Mutating an antibody Fv against a DUF4359 domain-containing protein

The binder covers a mostly helical surface of a DUF4359 domain-containing protein from Pseudomonadota. A largely polar helical stretch leads through a short loop into a more hydrophobic one, and a few strand and loop residues complete the site. All structures and outcomes here come from calculations on the modelled interface, with no experiment behind them.

Target sequence: MKWIVLLLIIAGVAGYFTRPEEAVMREAANAVLSDPQSVSEGFESVATTLAGDRAYDNYYVAAKYNVTLDNQPVVTCWGAFTQVQCNRAADTRTGG

Starting Fv: VH: QVQLQESGPGLVAPSQSLSITCTVSGFSLTSSYINWVRQPPGKGLEWLGMIASTGKTYYNSALKSRLSISKDNSKSQVFLKMNSLHTDDTARYYCARIDGYAMDYWGQGTTLTVSS VL: DIVLTQSPASLSASVGETVTITCRASGNIYNFLAWYQQKQGKSPQLLVYSAKYLADGVPSRFSGSGSGTQYSLKINSLQPEDFGSYYCQHYYGKPITFGGGTKLEIK

Folding the sequences together gives this model.
């Protein structure tokens, strides 16, 4: 029992000090936006850099970085333990 | 056949106001972003501002106090107003659509001369 | 505001030559850079977006490159229709700004 509590404390401390900061997550999101996989994603990327919104949410041992356009998600990144993973949302404007 | 066409007064006296209309066709203003850009004679391009599909506006900070951008989605028109004109505002004024990576469709421009 | 500095301001070249125009940003623009061509008396036309991708219908003799604060437009084997002015433009946040332009003239 004491060993498990010690491991949880160590993991919590490590997570807190290795949580990616906003600048790191912003660079990861920008890399996704600046490398579109289709012409449609390119149109979305330009609009997003000009009129989009960005938010960094700190969950102490993890963080979320969200890029939205017109209240629709464009890129969502999660970061923990120095790692950042970003996903680009499907472009709903082509869903006609 | 995306098209944009600017129309304006041509000649205006200093201290007066400018109103330029951009009339668009081949696309909807509810799904596009329209920019205003000007070019003084023999000089480079200067971004003035943008109106988003939602109607939210963004302005060049140097000119913000004098600019107003608006639109009428049903008439397919975007409007640029500029107050307190100077002779330095003499330029060709363009509207341009952002659809894709940059301003990929431009109007032909309309010339404004500010002269007493 | 991010300032874009183009060089050279003007350039003379012959048909068939290869030229390079540079654009330096005052801060990181993360490849959010476009290149435009403007022929005299005409509206600008998009050439390159996202620093390196050609717009539809742009000949393959045009190419863009760069990252961070340093970007280039290269024109291989110049053609008569390539003479005019060239502008870089960033779109990383507001305000959008343009470079000062490069005038490309026939020798």
């Amino acid at each position: 029992m004491k060993w498990i509590v010690l491991l949880l404390i160590i993991a919590g401390v490590a997570g807190y000090f290795t949580r990616p900061e906003e600048a790191v997550m912003r660079e990861a999101a920008n890399a996704v936006l600046s490398d579109p996989q289709s012409v449609s994603e390119g149109f979305e990327s330009v609009a997003t850099t000009l009129a989009g919104d960005r938010a960094y949410d700190n969950y102490y041992v993890a963080a979320k970085y969200n890029v939205t356009l017109d209240n629709q998600p464009v890129v969502t990144c999660w970061g923990a333990f120095t790692q950042v993973q970003c996903n680009r949302a499907a472009d709903t404007r082509t869903g006609g | 056949q995306v098209q944009l066409q600017e129309s304006g007064p041509g000649l205006v006296a200093p201290s007066q106001s400018l109103s330029i209309t951009c009339t668009v066709s081949g696309f909807s203003l509810t799904s596009s972003y329209i920019n205003w850009v000007r070019q003084p004679p023999g000089k480079g391009l200067e971004w003035l501002g943008m109106i988003a599909s939602t109607g939210k506006t963004y302005y060049n900070s140097a000119l913000k106090s004098r600019l107003s951008i608006s639109k009428d989605n049903s008439k397919s028109q975007v409007f640029l107003k500029m107050n307190s004109l100077h002779t330095d505002d003499t330029a060709r004024y363009y509207c341009a659509r952002i659809d894709g990576y940059a301003m990929d469709y431009w109007g032909q421009g309309t010339t404004l001369t500010v002269s007493s | 505001d991010i300032v874009l500095t183009q060089s050279p301001a003007s350039l003379s070249a012959s048909v068939g030559e290869t030229v390079t125009i540079t654009c330096r940003a005052s801060g990181n623009i993360y490849n959010f850079l476009a290149w435009y061509q403007q022929k005299q008396g005409k509206s600008p036309q998009l050439l390159v977006y996202s620093a390196k991708y050609l717009a539809d219908g742009v000949p393959s003799r045009f190419s863009g490159s760069g990252s961070g604060t340093q970007y280039s437009l290269k024109i291989n084997s110049l053609q008569p229709e390539d003479f005019g002015s060239y502008y870089c433009q960033h779109y990383y946040g507001k305000p959008i700004t343009f470079g000062g332009g490069t005038k490309l003239e026939i020798k």

Binder residues are marked HC (heavy chain) or LC (light chain), and unmarked residues belong to the target. Numbering is sequential along each chain and follows no antibody scheme.

At the start, the light chain covers the polar stretch, with LC Tyr30, LC Phe32 and LC Tyr92 gathered around Asn30. HC Tyr101 lies against Pro36, Val39 and Gly42. Both chains share the segment from Phe43 to Ala51.

Round 1 tries LC Y91N/Y92S, and computed binding goes down sharply. In the starting design, LC Tyr91 rests against Val46 and hydrogen-bonds through its backbone to Thr49, while LC Tyr92 lies against Asn30 and hydrogen-bonds to it. The variant has no reliable pose, perhaps because small polar side chains cannot fill the space the rings leave. The starting design is kept.

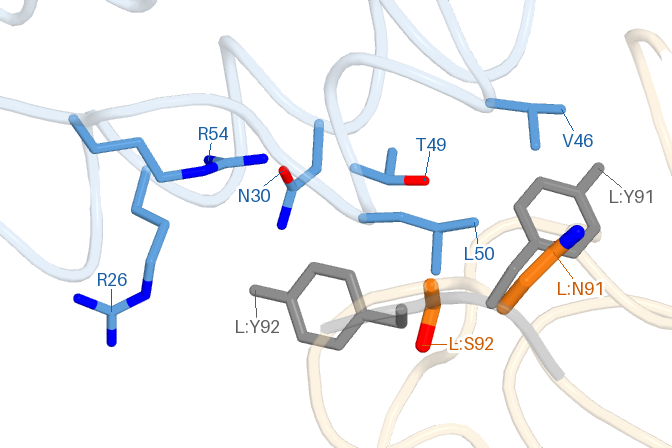
LC Y91N/Y92S near Asn30, Val46 and Thr49, with old side chains in gray, new ones in orange and target residues in blue. Here and below, any dashes link polar atoms that lie close in one sampled model; the discussion ignores those that don't recur across predictions.

In round 2, HC A102I is computed to be favorable. HC Ala102 has no steady contact with the target, whereas the larger isoleucine just reaches Val46, which may extend the hydrophobic interface. Elsewhere, LC Lys94 gains a hydrogen bond to the Leu50 backbone, and HC Tyr101 loses its bond to the Ser38 backbone. This becomes the best design so far.

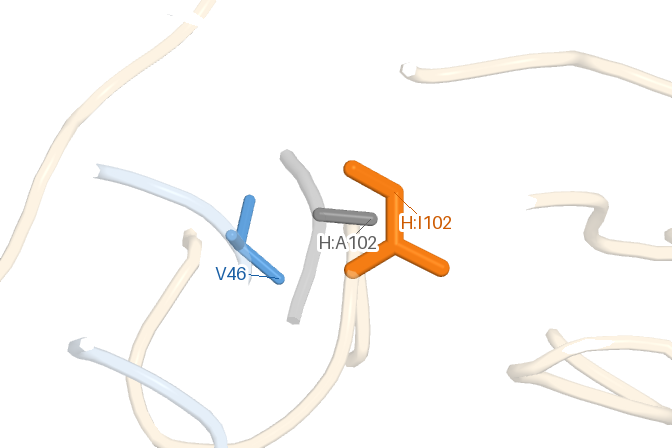
HC A102I beside target Val46.

Round 3, HC I98L/LC F32Y, is expected to give a much weaker binder. HC Ile98 normally sits against Val46, and LC Phe32 fits among Asn30, Leu33, Ser34 and Thr49. Altered branching or an added hydroxyl could disturb a close fit, but the variant cannot be placed well enough to tell. Neither mutation is kept.

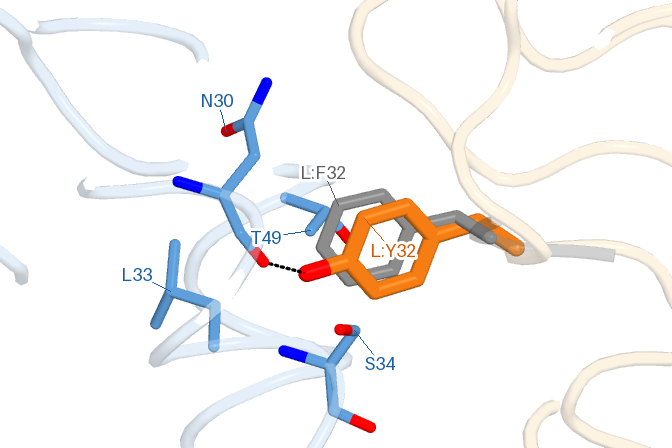
LC F32Y among target Asn30, Leu33, Ser34 and Thr49.

With HC G100N/LC I96P in round 4, computed binding goes far down. In the best design so far, HC Gly100 forms a backbone-to-backbone hydrogen bond with Phe43, and LC Ile96 contacts Leu50. Asparagine may crowd that close approach and proline may reshape its loop, though no dependable pose shows either effect. The pair is dropped.

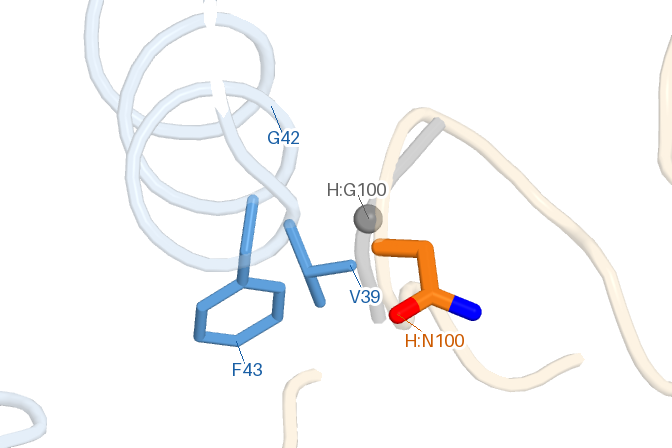
HC G100N with target Val39, Gly42 and Phe43.

Round 5 brings HC G100I/LC Y92T, which is computed to be highly unfavorable. A branched side chain replaces the glycine bonded to Phe43, and the ring that lies against Asn30 is removed. The resulting complex is uncertain, so either mutation could be responsible, and both are discarded.

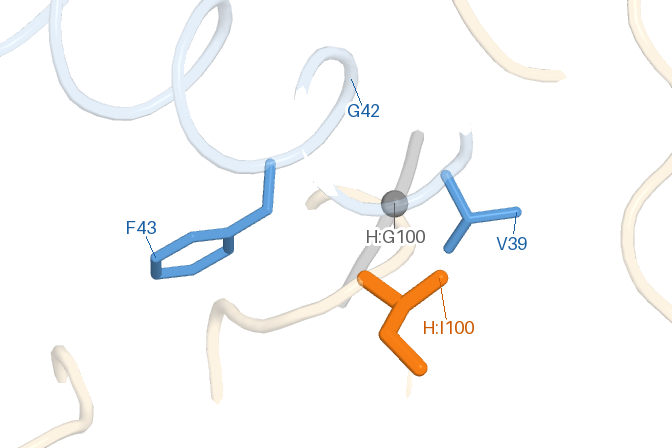
HC G100I with target Val39, Gly42 and Phe43.

In round 6, LC Y30D/Y53E sends computed binding steeply down. LC Tyr30 hydrogen-bonds to Arg26 and leans on Glu27 and Asn30, while LC Tyr53 hydrogen-bonds to Asp35. Carboxylates at these positions might be repelled by Glu27 and Asp35, although the variant's own contacts are unresolved. Both tyrosines stay.

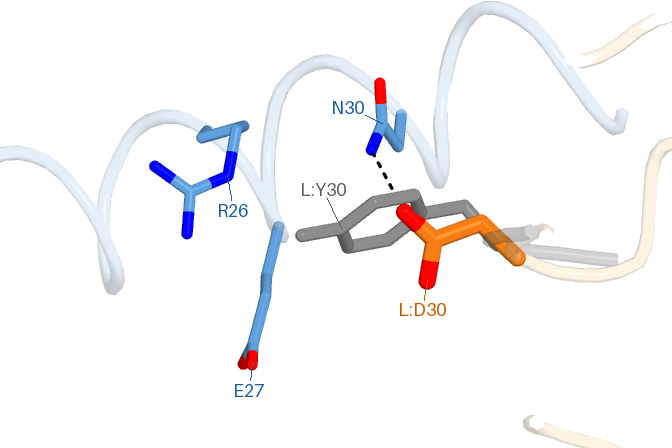
LC Y30D near target Arg26, Glu27 and Asn30.

Round 7 tests HC I98Y alone, and the variant is expected to be a far weaker binder. The isoleucine sits against Val46, and with tyrosine no clear binding arrangement emerges. A long, polar-tipped ring probably fits this hydrophobic spot poorly. HC Ile98 is retained.

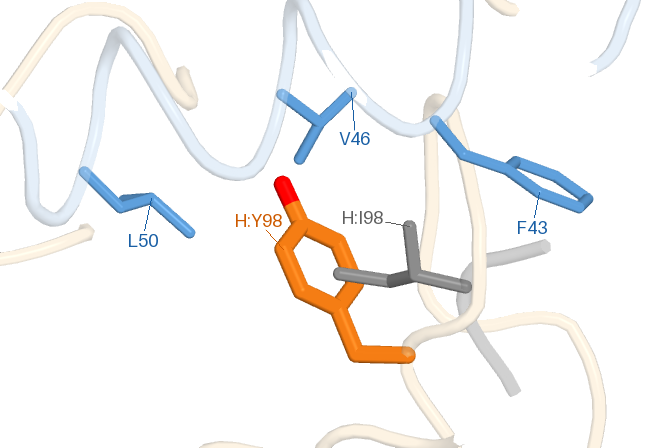
HC I98Y with target Phe43, Val46 and Leu50.

LC Y92K/K94Y, in round 8, is computed to be strongly unfavorable. The swap removes both the ring against Asn30 and the amine that donates a hydrogen bond to the Leu50 backbone. With no trustworthy pose, what the new residues do is unknown. The swap is not carried forward.

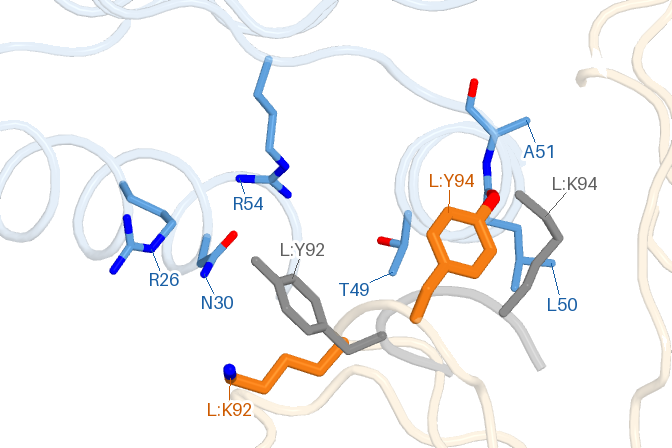
LC Y92K/K94Y near target Asn30, Thr49, Leu50 and Ala51.

Round 9 introduces HC Y58K/D99S, and computed binding goes up. HC Tyr58 rests on Ala51, whereas the lysine only grazes Leu50. HC Asp99 brushes Val39 and Phe43, and the serine keeps a light touch on Phe43. The bond from LC Lys94 to Leu50 disappears. These contacts do not explain the gain, though removing a charge beside hydrophobic residues may help. Both mutations join HC A102I in the best design so far.

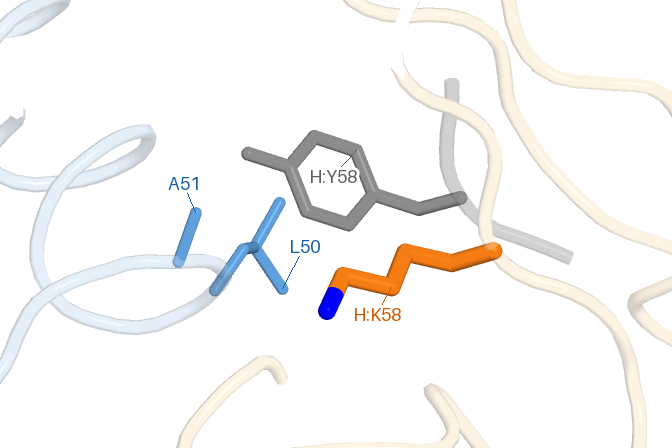
HC Y58K beside target Leu50 and Ala51.

Round 10, HC S32R/LC N31I, is computed to be very unfavorable. HC Ser32 lightly touches Phe43, while the arginine finds no steady partner. LC Ile31 sits more firmly on Ser34 than the asparagine does, and HC Ile98 gains contact with Leu50. However, hydrogen bonds are lost between HC Gly100 and Phe43, LC Ser50 and the Ser34 backbone, and LC Tyr53 and Asp35. The added packing apparently cannot make up for them, and the pair is dropped.

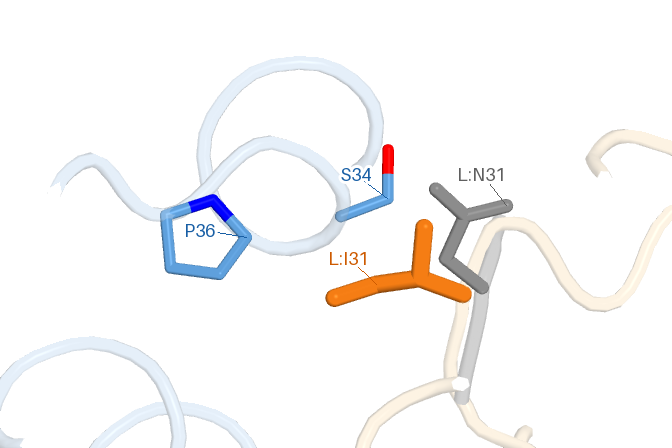
LC N31I near target Ser34 and Pro36, with the old binder laid onto the new pose.

For HC I102T/LC Y92F in round 11, computed binding goes down by a wide margin. The threonine loses the isoleucine's light contact with Val46. LC Phe92 lies against Asn30 and Thr49 but lacks the hydroxyl of tyrosine, and the hydrogen bond to Asn30 is gone. LC Phe32 trades Asn30 for Ser45, and LC Ser50 and LC Tyr53 lose their bonds to Ser34 and Asp35. New bonds from HC Lys56 to the Ala51 backbone and from LC Tyr30 to Glu27 seem not to compensate. Neither mutation is adopted.

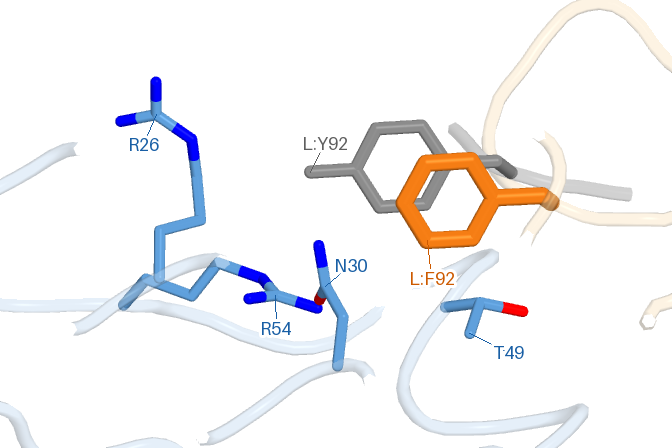
LC Y92F with target Arg26, Asn30, Thr49 and Arg54.

Round 12 makes HC S31R/LC Y91F, expected to be a much weaker binder. HC Ser31 only skims Phe43. Phenylalanine could in principle keep both the Val46 contact of LC Tyr91 and its backbone bond to Thr49, so the old contacts do not explain why the variant lacks a settled pose. It is set aside.

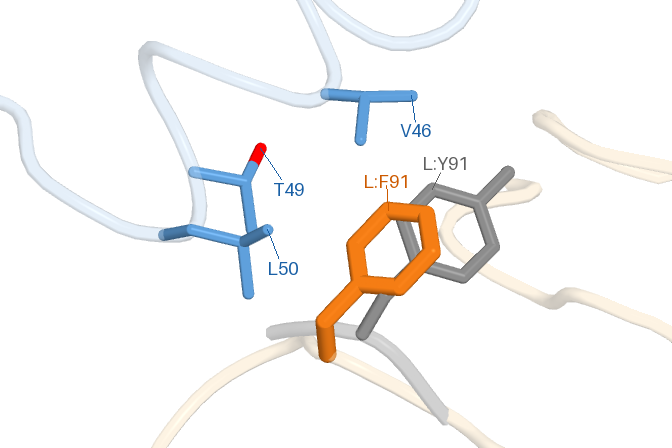
LC Y91F with target Val46, Thr49 and Leu50.

In round 13, HC G100P/LC G93S is computed to be strongly unfavorable. Both glycines hydrogen-bond backbone to backbone with the target, HC Gly100 with Phe43 and LC Gly93 with Thr49. Proline has no amide hydrogen, and either replacement restricts the backbone, which may be why the variant cannot be reliably placed. The glycines remain.

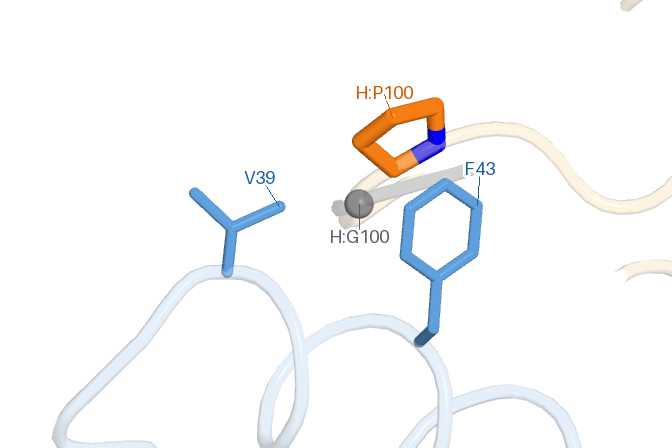
HC G100P beside target Val39 and Phe43.

Round 14 tries HC Y33R/LC S50E, and computed binding goes down heavily. HC Tyr33 lies against Phe43 and Ala47, and LC Ser50 bonds to the Ser34 backbone. The new contacts are uncertain, but arginine would bring charge to a nonpolar patch and glutamate could lie near Asp35. Both are discarded.

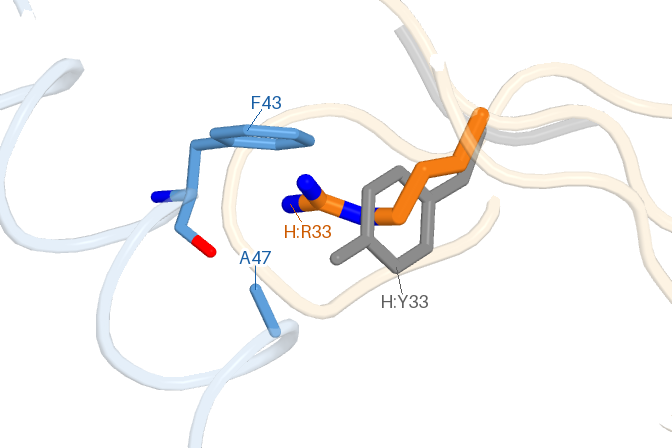
HC Y33R near target Phe43 and Ala47, with the variant laid onto the earlier design's pose.

The single mutation LC F32L, in round 15, is expected to make a far weaker binder. The phenyl ring spans Asn30, Leu33, Ser34 and Thr49, bridging both helical stretches. Leucine is also hydrophobic but yields no convincing pose, suggesting that the ring's size and flat shape matter. LC Phe32 stays.

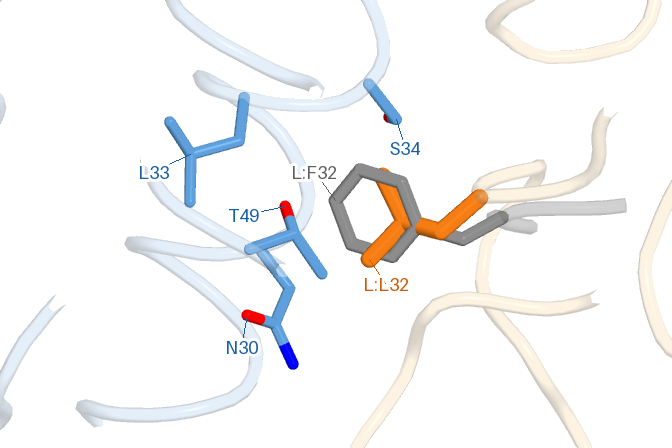
LC F32L among target Asn30, Leu33, Ser34 and Thr49.

Round 16 is the reversion HC S99D, and computed binding goes down sharply. Serine only brushes Phe43, yet restoring aspartate leaves the complex poorly defined. This isolates a benefit of serine in the design carrying HC Lys58, possibly because a carboxylate is costly to shield from water beside Phe43. Earlier designs with HC Tyr58 hold a pose with aspartate, so the penalty may depend on context. Serine is kept.

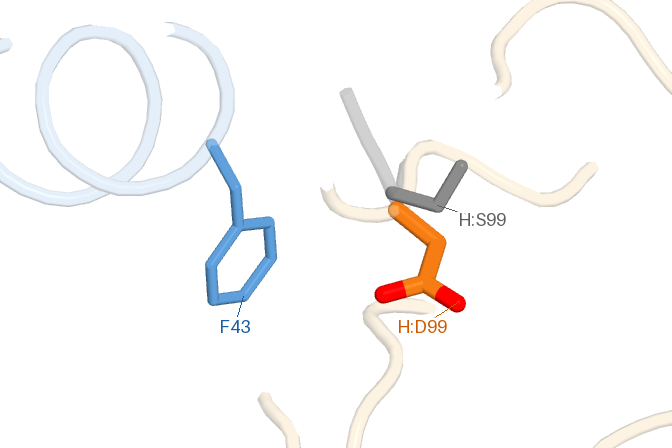
HC S99D beside target Phe43, with the variant laid onto the earlier design's pose.

In round 17, HC I102V/LC Y92D is computed to be highly unfavorable. It shortens the side chain that just reaches Val46 and puts a small acid in place of the tyrosine bonded to Asn30. The modelled complex is too uncertain to separate these effects, and the best design so far is unchanged.

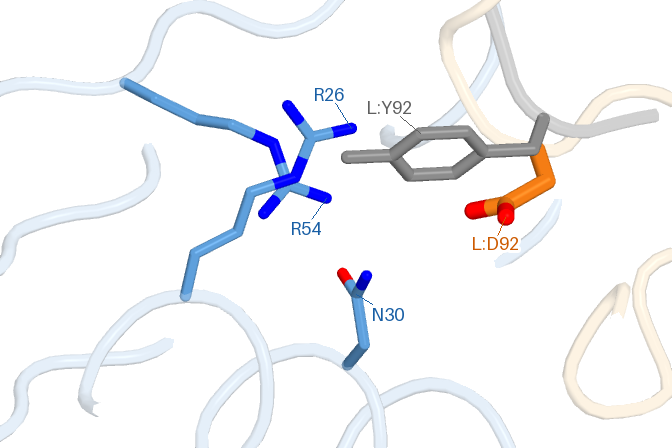
LC Y92D with target Arg26, Asn30 and Arg54.

Round 18 makes HC K58Y/LC K94R, which is expected to be a stronger binder. The restored HC Tyr58 rests on Ala51, replacing the lysine's glancing contact with Leu50. LC Lys94 has no steady contact at this stage, whereas arginine hydrogen-bonds to the Leu50 backbone, plausibly helped by its longer reach. Either mutation or both may supply the gain, and both are kept.

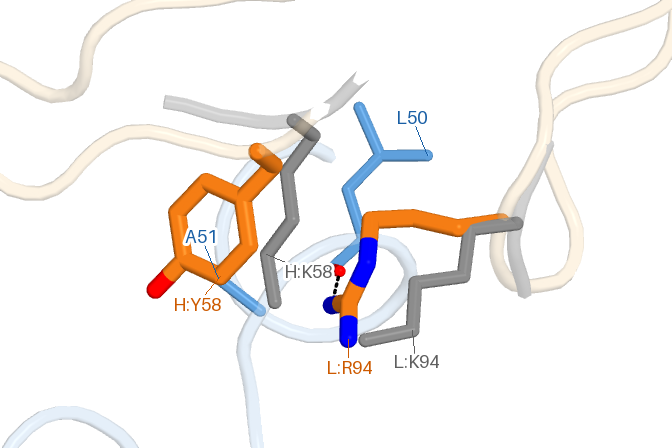
HC K58Y/LC K94R beside target Leu50 and Ala51.

The round 18 design is the best overall. It differs from the start by HC D99S/A102I and LC K94R, has a confidently predicted interface, and is expected to be a much stronger binder than the starting Fv.

Final Fv: VH: QVQLQESGPGLVAPSQSLSITCTVSGFSLTSSYINWVRQPPGKGLEWLGMIASTGKTYYNSALKSRLSISKDNSKSQVFLKMNSLHTDDTARYYCARISGYIMDYWGQGTTLTVSS VL: DIVLTQSPASLSASVGETVTITCRASGNIYNFLAWYQQKQGKSPQLLVYSAKYLADGVPSRFSGSGSGTQYSLKINSLQPEDFGSYYCQHYYGRPITFGGGTKLEIK

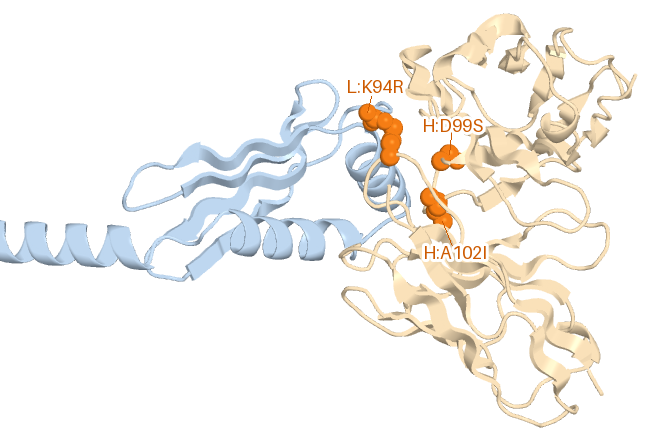
The whole final complex, with the target in pale blue, the binder in pale orange, and the side chains of HC D99S/A102I and LC K94R as orange spheres.

Against this target, the predictions favor aromatic rings over the polar helix: LC Tyr30, LC Phe32 and LC Tyr92 around Asn30. Next to them, LC Ser50 and LC Tyr53 provide hydrogen bonds to Ser34 and Asp35, and HC Tyr101 covers Pro36, Val39 and Gly42. The segment from Phe43 to Ala51 calls for aromatic or aliphatic partners, supplied by HC Tyr33, HC Met50, HC Tyr58, HC Ile98, LC Tyr91 and LC Ile96. Glycine appears to suit HC 100 and LC 93, where the backbones meet. At the margins, the favored design has isoleucine at HC 102, a small neutral serine at HC 99, and an arginine at LC 94 that reaches the Leu50 backbone.

The predictions argue most directly against tyrosine at HC 98, leucine at LC 32 and aspartate at HC 99. On the less specific evidence of paired mutations, they also discourage replacing the interface glycines or LC Tyr92, adding acids near Glu27 and Asp35, and placing arginine beside Phe43.